User: The target is the VWFA domain-containing protein from Didymodactylos carnosus.

Target sequence: MVFDSSARMNATNNNNTATLQIDWPESYALKQAREEKSAYYYEQKISLGTGYVWSQKESYGFGCLSDDCNHMGEAAWASLLPLLKTLVNKHDIKYLNIISDSPVSQYRNKTIMFLVAQFAKQNRVEIKWIYLESGHGKGAADAVRAAIKRAMNEAVSFNPDAPFANAKDLLDKKDRLNIKLCIYATDDIEKVKQMLPKLKSIKGTLELHEISANSDGLLTGKKLSDDSNIAVRINLFR

Starting binder: MSISRESLEEQIEFSKEQIEYLKKRLKKAIKKHKKKGSPKTKRKIKRLLIMIYVAFPILKDLEEQLNS

Structure prediction before any mutation:
Amino acid sequence: MVFDSSARMNATNNNNTATLQIDWPESYALKQAREEKSAYYYEQKISLGTGYVWSQKESYGFGCLSDDCNHMGEAAWASLLPLLKTLVNKHDIKYLNIISDSPVSQYRNKTIMFLVAQFAKQNRVEIKWIYLESGHGKGAADAVRAAIKRAMNEAVSFNPDAPFANAKDLLDKKDRLNIKLCIYATDDIEKVKQMLPKLKSIKGTLELHEISANSDGLLTGKKLSDDSNIAVRINLFR
Amino acid sequence: MSISRESLEEQIEFSKEQIEYLKKRLKKAIKKHKKKGSPKTKRKIKRLLIMIYVAFPILKDLEEQLNS
């Protein structure tokens, strides 16, 4: 709670800082009533990740869709890249806070740590990734998830002769959502995989509640996110 | 709640880029299906169409906000 609120305020009060709160990508199963028997072997699934961005310029929800349901670190990173590039290239963000509120996170691994450090170095930015055990910013992200799920359900039952007639159902909400929709595919995941060198397994990653990468790509970790904890260098090689 | 005109125009351009990416993916999937059709290639086309169907209403809402 405190870290989430402080990171949101820091982002809205500083013109070069942004905070991303992200949730797990998950497989969303599309129901197909007409093809239940033939579809029992190959269930139709679409990967869906959601989150929210706070910055001084703007705040908005986002969704990440893919027809590839790989949810390992490479896929999760590929899903965020279009948004991350916009923040650093178009909005001149230099300090990026990433918050995930799962206590056991697919984001707490050597692959993500390397990718964070590489991105920070390549873009001359600082990245801090904070792992929270409970979520408290899920209201807007829940609304984004609900809107996208509704649209996907309607698309499954959709009449092909009127592909855009249901657009108003998505727009029939009282509060219009500012949503950036990110699309990624298997090719995007493979590009991320090709960037990875052989990485050393890291002990004690489940004890870390924060990782940081500076603009030179130096990676450190803390067991607590407050300033009283000593940051320990993380060595991903050898 | 309120969104600046500049931010709205940026979101519209972003959405258009994502839809063009989806269209390119769809063209590739259709070409692959024509070369060697299978239930798997048909399902991939269907998933891409569903994703395009989700993306268009988001773009349309943004365009309506710009014009209001």
């Amino acid at each position: 709670m405190v870290f989430d609120s402080s990171a949101r305020m820091n982002a809205t009060n500083n013109n070069n800082t942004a905070t991303l709160q992200i949730d797990w990508p998950e497989s969303y199963a599309l129901k197909q009533a007409r093809e239940e028997k033939s579809a029992y072997y190959y269930e139709q699934k679409i990967s869906l990740g959601t989150g929210y961005v706070w910055s001084q310029k703007e705040s908005y929800g986002f969704g990440c869709l893919s027809d590839d349901c790989n949810h390992m670190g490479e896929a999760a990173w590929a899903s965020l890249l279009p948004l991350l590039k916009t923040l650093v290239n178009k909005h001149d963000i230099k300090y990026l806070n990433i918050i995930s509120d799962s206590p056991v996170s697919q984001y707490r691994n050597k692959t993500i740590m390397f990718l964070v450090a590489q991105f920070a170095k390549q873009n001359r930015v600082e990245i801090k990734w904070i792992y929270l055990e409970s979520g408290h910013g899920k209201g807007a992200a829940d609304a984004v998830r609900a809107a996208i799920k509704r649209a996907m359900n309607e698309a499954v039952s959709f009449n092909p002769d009127a592909p855009f007639a249901n657009a108003k159902d998505l727009l029939d909400k009282k509060d219009r959502l500012n949503i950036k929709l990110c699309i990624y595919a298997t090719d995007d995941i493979e590009k991320v995989k090709q960037m990875l060198p052989k990485l050393k397994s890291i002990k004690g990653t489940l004890e870390l509640h924060e990782i940081s990468a500076n603009s030179d790509g130096l990676l450190t970790g803390k067991k607590l996110s407050d300033d009283s904890n000593i940051a320990v260098r993380i060595n991903l090689f050898r | 709640m309120s969104i600046s005109r500049e931010s709205l125009e940026e979101q519209i351009e972003f959405s258009k880029e994502q839809i063009e990416y989806l269209k390119k993916r769809l063209k590739k999937a259709i070409k692959k299906h024509k070369k060697k059709g299978s239930p798997k290639t048909k399902r991939k086309i269907k998933r891409l169409l569903i994703m395009i169907y989700v993306a268009f209403p988001i773009l349309k809402d943004l365009e309506e906000q710009l014009n209001s």

Expert: All structures and binding outcomes here are computed predictions, not measurements.

User: Binder P57 rests against target A167, while E64 only grazes target R176. Is the binder worse after P57V/E64A?

Expert: No, it is predicted to bind better and becomes the current lead. V57 reaches target L170 and L171 as well as A167, and A64 makes no steady contact. Valine probably suits this hydrophobic patch, and removing proline may steady the binder's helix, though either replacement could contribute.

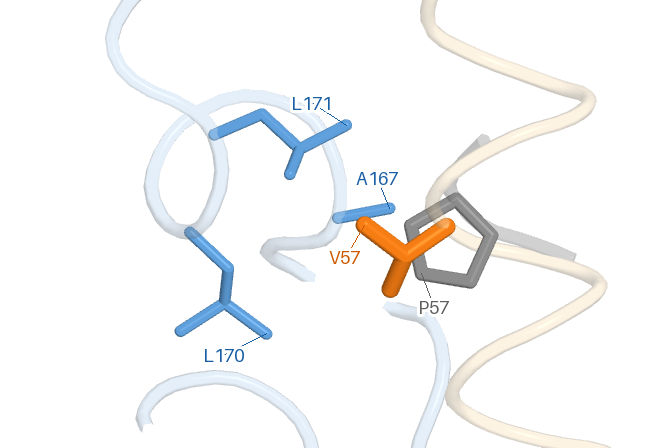
P57V beside target A167, L170 and L171, with the old side chain gray, the new one orange and target residues blue. Here and below, any dashes link polar atoms that lie close in one sampled model; the discussion ignores those that don't recur across predictions.

User: Binder K46 hydrogen-bonds to target Q32, and R47 lies against target I46 and D67. If we make K46R/R47Q, do we lose affinity?

Expert: No, predicted affinity is kept, and the current lead stays. R46 hydrogen-bonds to target Q44 instead, while Q47 bonds to the backbone of target K45 and still touches D67. This looks like an even trade of polar contacts.

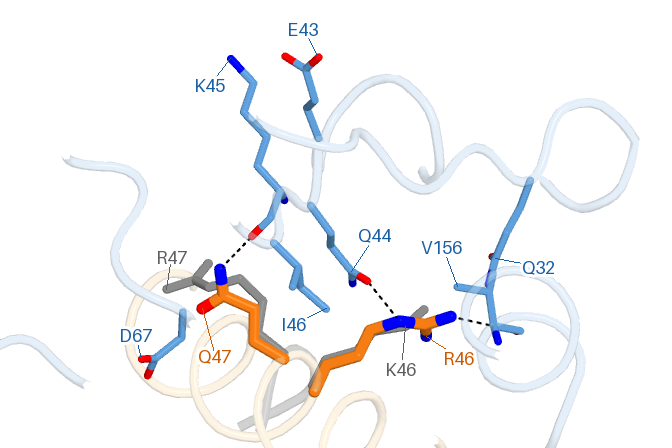
K46R/R47Q near target Q32, Q44, K45 and D67.

User: Binder K46 bonds to target Q32, and D61 touches target L171. Does K46F/D61S bind more tightly than the current lead?

Expert: Yes, it binds more tightly in the prediction and is carried forward. F46 lies against target L30 and Q44, and S61 hydrogen-bonds to the backbone of target L177. Covering a leucine with an aromatic ring and removing a charge from hydrophobic surroundings could both help.

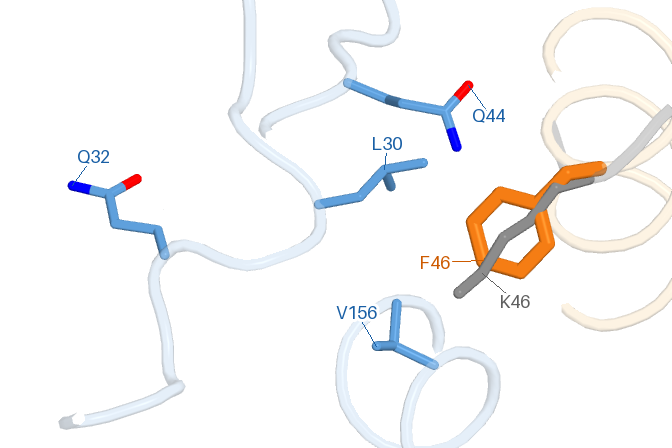
K46F with target L30, Q32 and Q44.

User: Binder E10 hydrogen-bonds to target H91 and forms a salt bridge with K180, though it sits near the like-charged E58. Binder R47 bonds to target Q44 and touches I46 and D67. What is the impact of E10T/R47H?

Expert: Predicted binding strength falls sharply, so the candidate is dropped. Neither T10 nor H47 keeps a steady contact. The shorter side chains probably cannot reach their former partners, leaving both binder helices less well anchored.

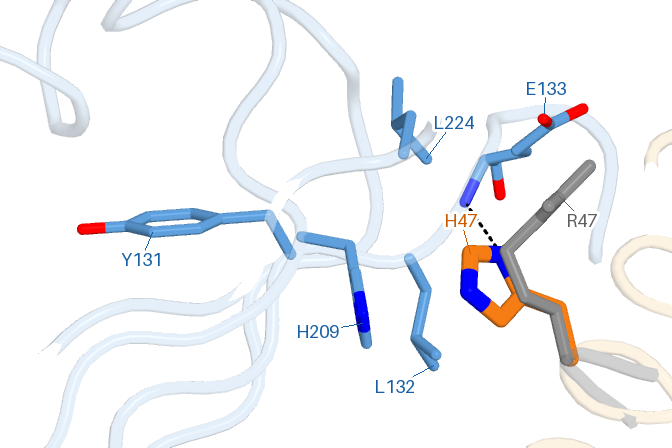
R47H with target Y131, L132, E133, H209 and L224, the old binder laid onto the new pose.

User: Binder L22 sits against target I183, and L62 just brushes target L177, N178 and I179. Would L22M/L62M be a step backward?

Expert: Yes, modelled binding worsens, and the leucines stay. Each methionine touches the same residues as before, so these contacts do not explain the decline.

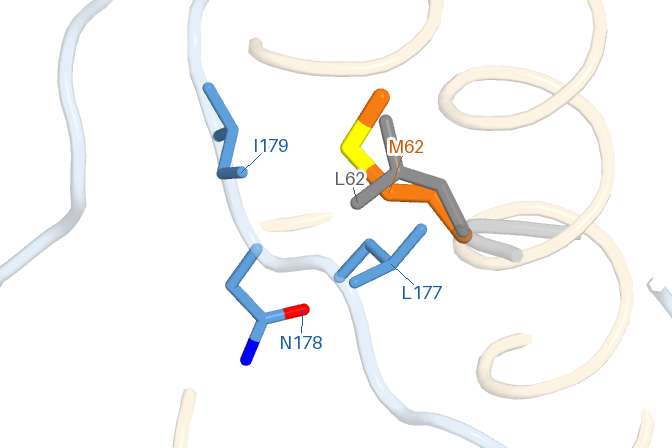
L62M beside target L177, N178 and I179.

User: Binder F14 lies across target K180 and C182, while S15 scarcely reaches target I179. Is F14G/S15I a worse binder than the current lead?

Expert: Yes, it is predicted to bind far worse and is set aside. I15 gains contact with target L181, but G14 holds nothing steadily. Losing the ring probably leaves a gap, and glycine also tends to destabilize helices.

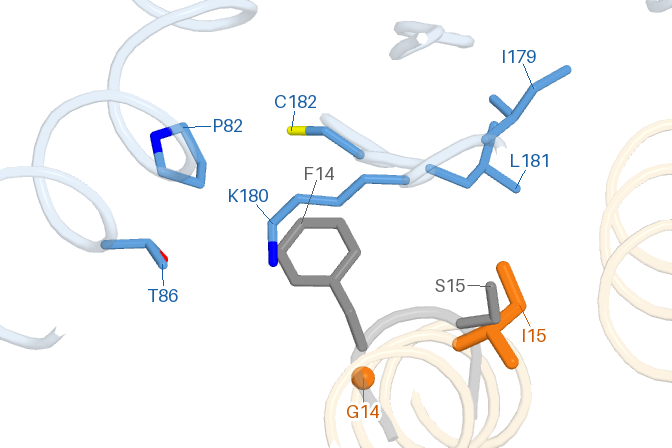
F14G/S15I near target K180, L181 and C182.

User: Binder F14 covers target K180 and C182, and F46 covers target L30 and Q44. Do we lose affinity with F14H/F46A?

Expert: Yes, computed affinity falls steeply, so both phenylalanines remain. H14 keeps target K180 and bonds to the L181 backbone but loses C182, while A46 only skims target Q44. One new hydrogen bond apparently cannot make up for the lost nonpolar contact.

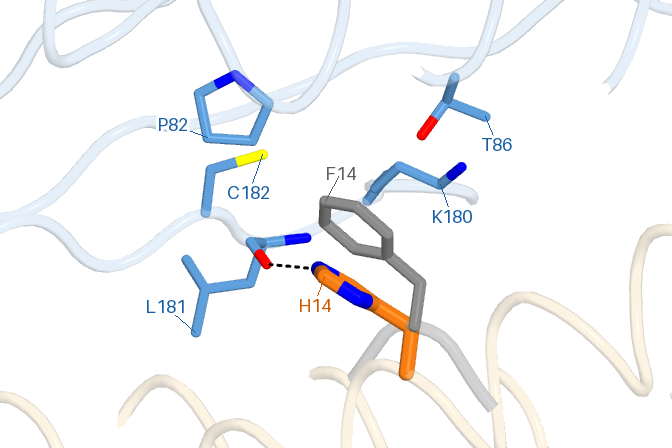
F14H with target K180, L181 and C182.

User: Binder L8 hardly touches target N178, while I58 nestles among target L177, I179 and L181. Does L8Y/I58S bind more tightly?

Expert: No, predicted binding is weaker, and the current lead stands. Y8 has no stable partner. S58 hydrogen-bonds to the backbone of target L177 and I179 and still touches L181, but a small polar side chain probably fills this hydrophobic site poorly.

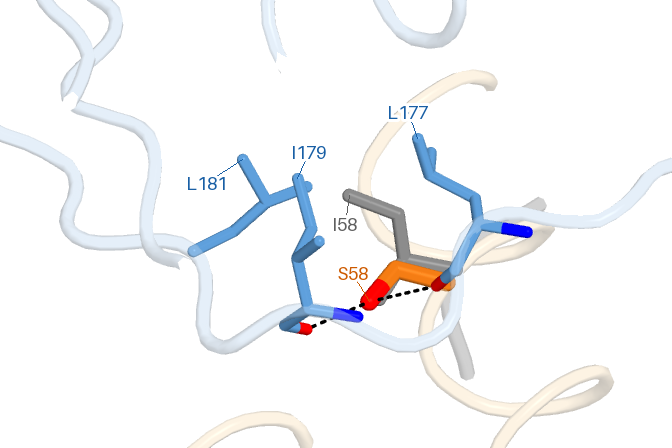
I58S among target L177, I179 and L181.

User: Binder M51 contacts target I46, L65, S66 and D67, and V54 contacts target L65, A151 and M152. How does M51L/V54Y affect binding strength?

Expert: It decreases greatly in the prediction, and the candidate is discarded. No reliable bound arrangement emerges, so the new contacts are unknown. Tyrosine may be too large for valine's site, or branched leaucine-type packing may fit less well than flexible methionine.

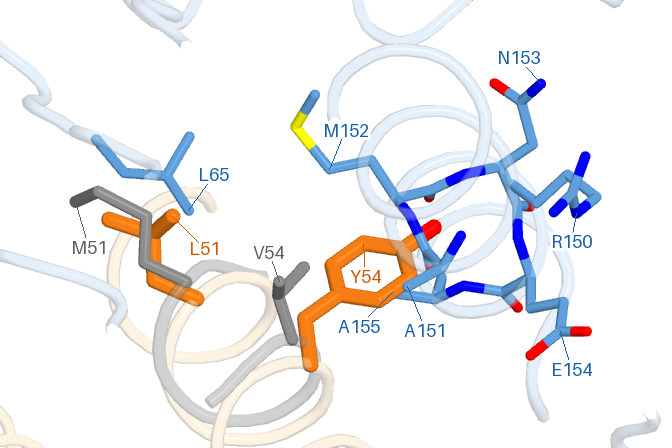
M51L/V54Y laid onto the earlier design's pose, near target L65, A151 and M152.

User: Binder Q11 rests on target K180, and I58 on target L177, I179 and L181. Would Q11P/I58T set the binder back?

Expert: Yes, binding is expected to worsen, so neither is kept. P11 still touches target K180, but T58 retains only I179. As with serine, a polar residue at 58 seems to fit poorly, though proline may also disturb the first helix.

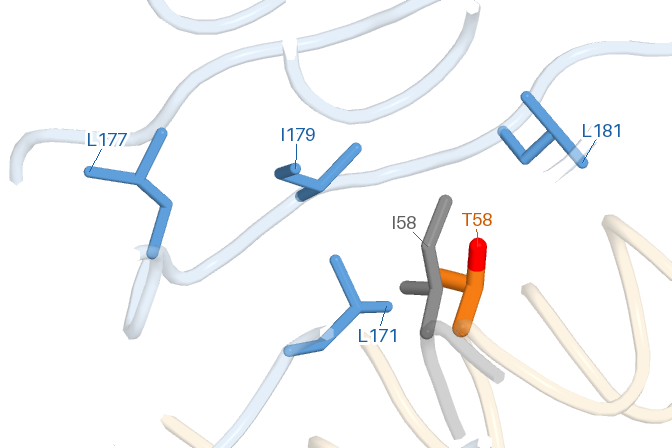
I58T with target L177, I179 and L181.

User: Binder F14 contacts target K180 and C182, and L62 lightly touches target L177, N178 and I179. Is the binder worse after F14Y/L62I?

Expert: Yes, far worse by prediction, and the current lead is retained. Y14 keeps target K180 but loses C182, while I62 remains peripheral. Glycine and histidine also lose C182, suggesting that phenylalanine fits best, although each comes with a second replacement.

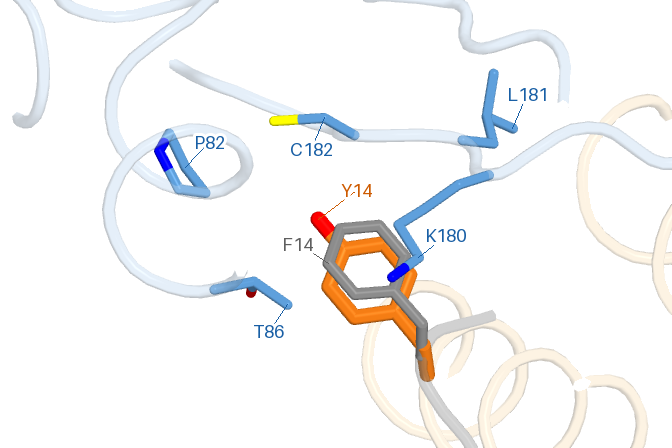
F14Y beside target K180, L181 and C182.

User: Binder M1 has no lasting contact, and Q11 leans on target K180. Does M1A/Q11V cost affinity?

Expert: No, modelled affinity is about the same, and the current lead stays. A1 grazes target S59, and V11 still leans on K180, so glutamine's amide appears dispensable.

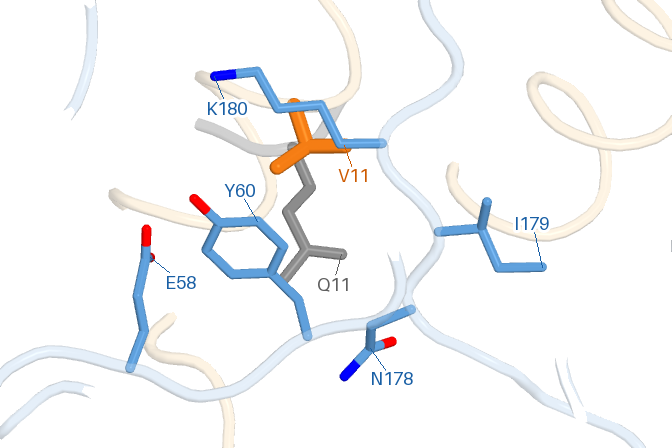
Q11V near target E58, Y60 and K180.

User: Binder S7 hydrogen-bonds to target E58, while K60 has no steady partner. Does S7F/K60L bind more tightly than the current lead?

Expert: Yes, it is predicted to bind more tightly and takes over as the current lead. F7 lies against target E58 and Y60, and binder S4 now hydrogen-bonds to E58. L60 reaches target L171. Both replacements add nonpolar contact, which plausibly explains the gain.

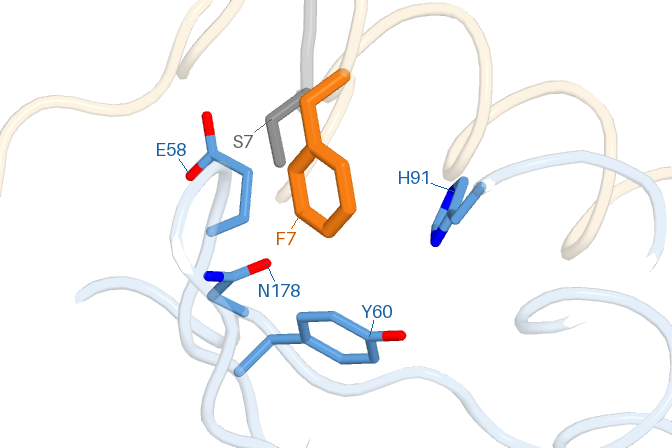
S7F with target E58 and Y60.

User: Binder L22 touches target I183, and R25 touches target A185. What does L22P/R25S do to binding strength?

Expert: Predicted binding strength decreases, so the candidate is not kept. P22 still meets target I183, but S25 loses contact, and binder Y21 no longer rests on I183. Proline may distort the helix, and serine is probably too short to reach.

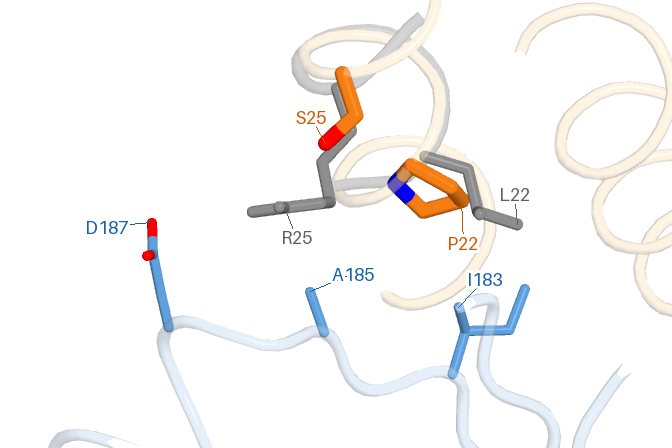
L22P/R25S near target I183, A185 and D187.

User: Binder F7 lies on target E58 and Y60, and I52 on target F164. Would F7D/I52L be a step backward?

Expert: No, the prediction is more like standing still, and the current lead remains. D7 gives up target Y60 and sits near the like-charged E58, but forms a salt bridge with K57. L52 keeps target F164. The salt bridge may offset the lost aromatic contact.

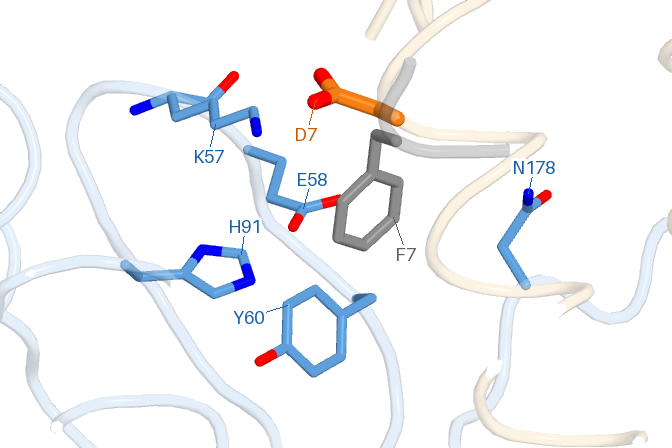
F7D with target K57, E58 and Y60.

User: Which design is best overall, and what does this target want?

Expert: The best carries S7F/K46F/P57V/K60L/D61S/E64A and is predicted to bind far better than the start, with a confidently modelled interface.

Its sequence is: MSISREFLEEQIEFSKEQIEYLKKRLKKAIKKHKKKGSPKTKRKIFRLLIMIYVAFVILLSLEAQLNS

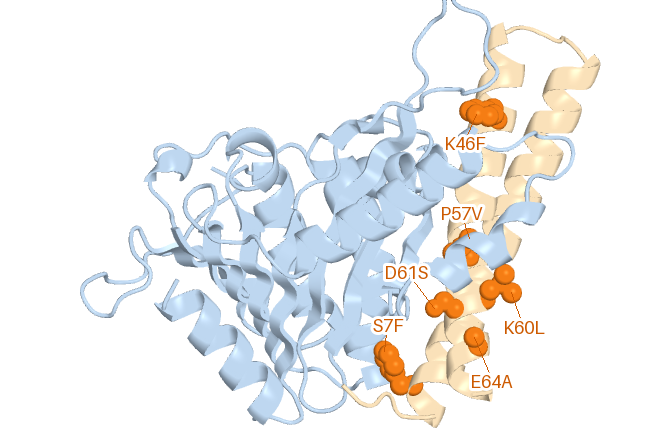
The whole final complex, with the target pale blue, the binder pale orange and side chains that differ from the start as orange spheres.

Expert: Replacements come in pairs, so individual roles are inferred. The predictions favor a largely hydrophobic face on the binder's second helix. F46 and I50 cover target L30, M51 and V54 meet target L65, V57 and L60 meet target L170 and L171, and I58 sits among target L177, I179 and L181. Small, polar S61 adds a hydrogen bond to the target backbone.

On the first helix, they favor phenylalanine at 14 against target K180 and C182, and leucine at 22 against target I183. Polar side chains with enough reach also seem useful, such as binder E10 toward target H91 and R47 toward target D67. Binder positions 7 and 11 appear more flexible, accepting aspartate and valine respectively.

The predictions argue against replacing F14, putting small polar residues at 58, shortening 10 and 47 together, combining leucine at 51 with bulky tyrosine at 54, and placing proline within the first helix.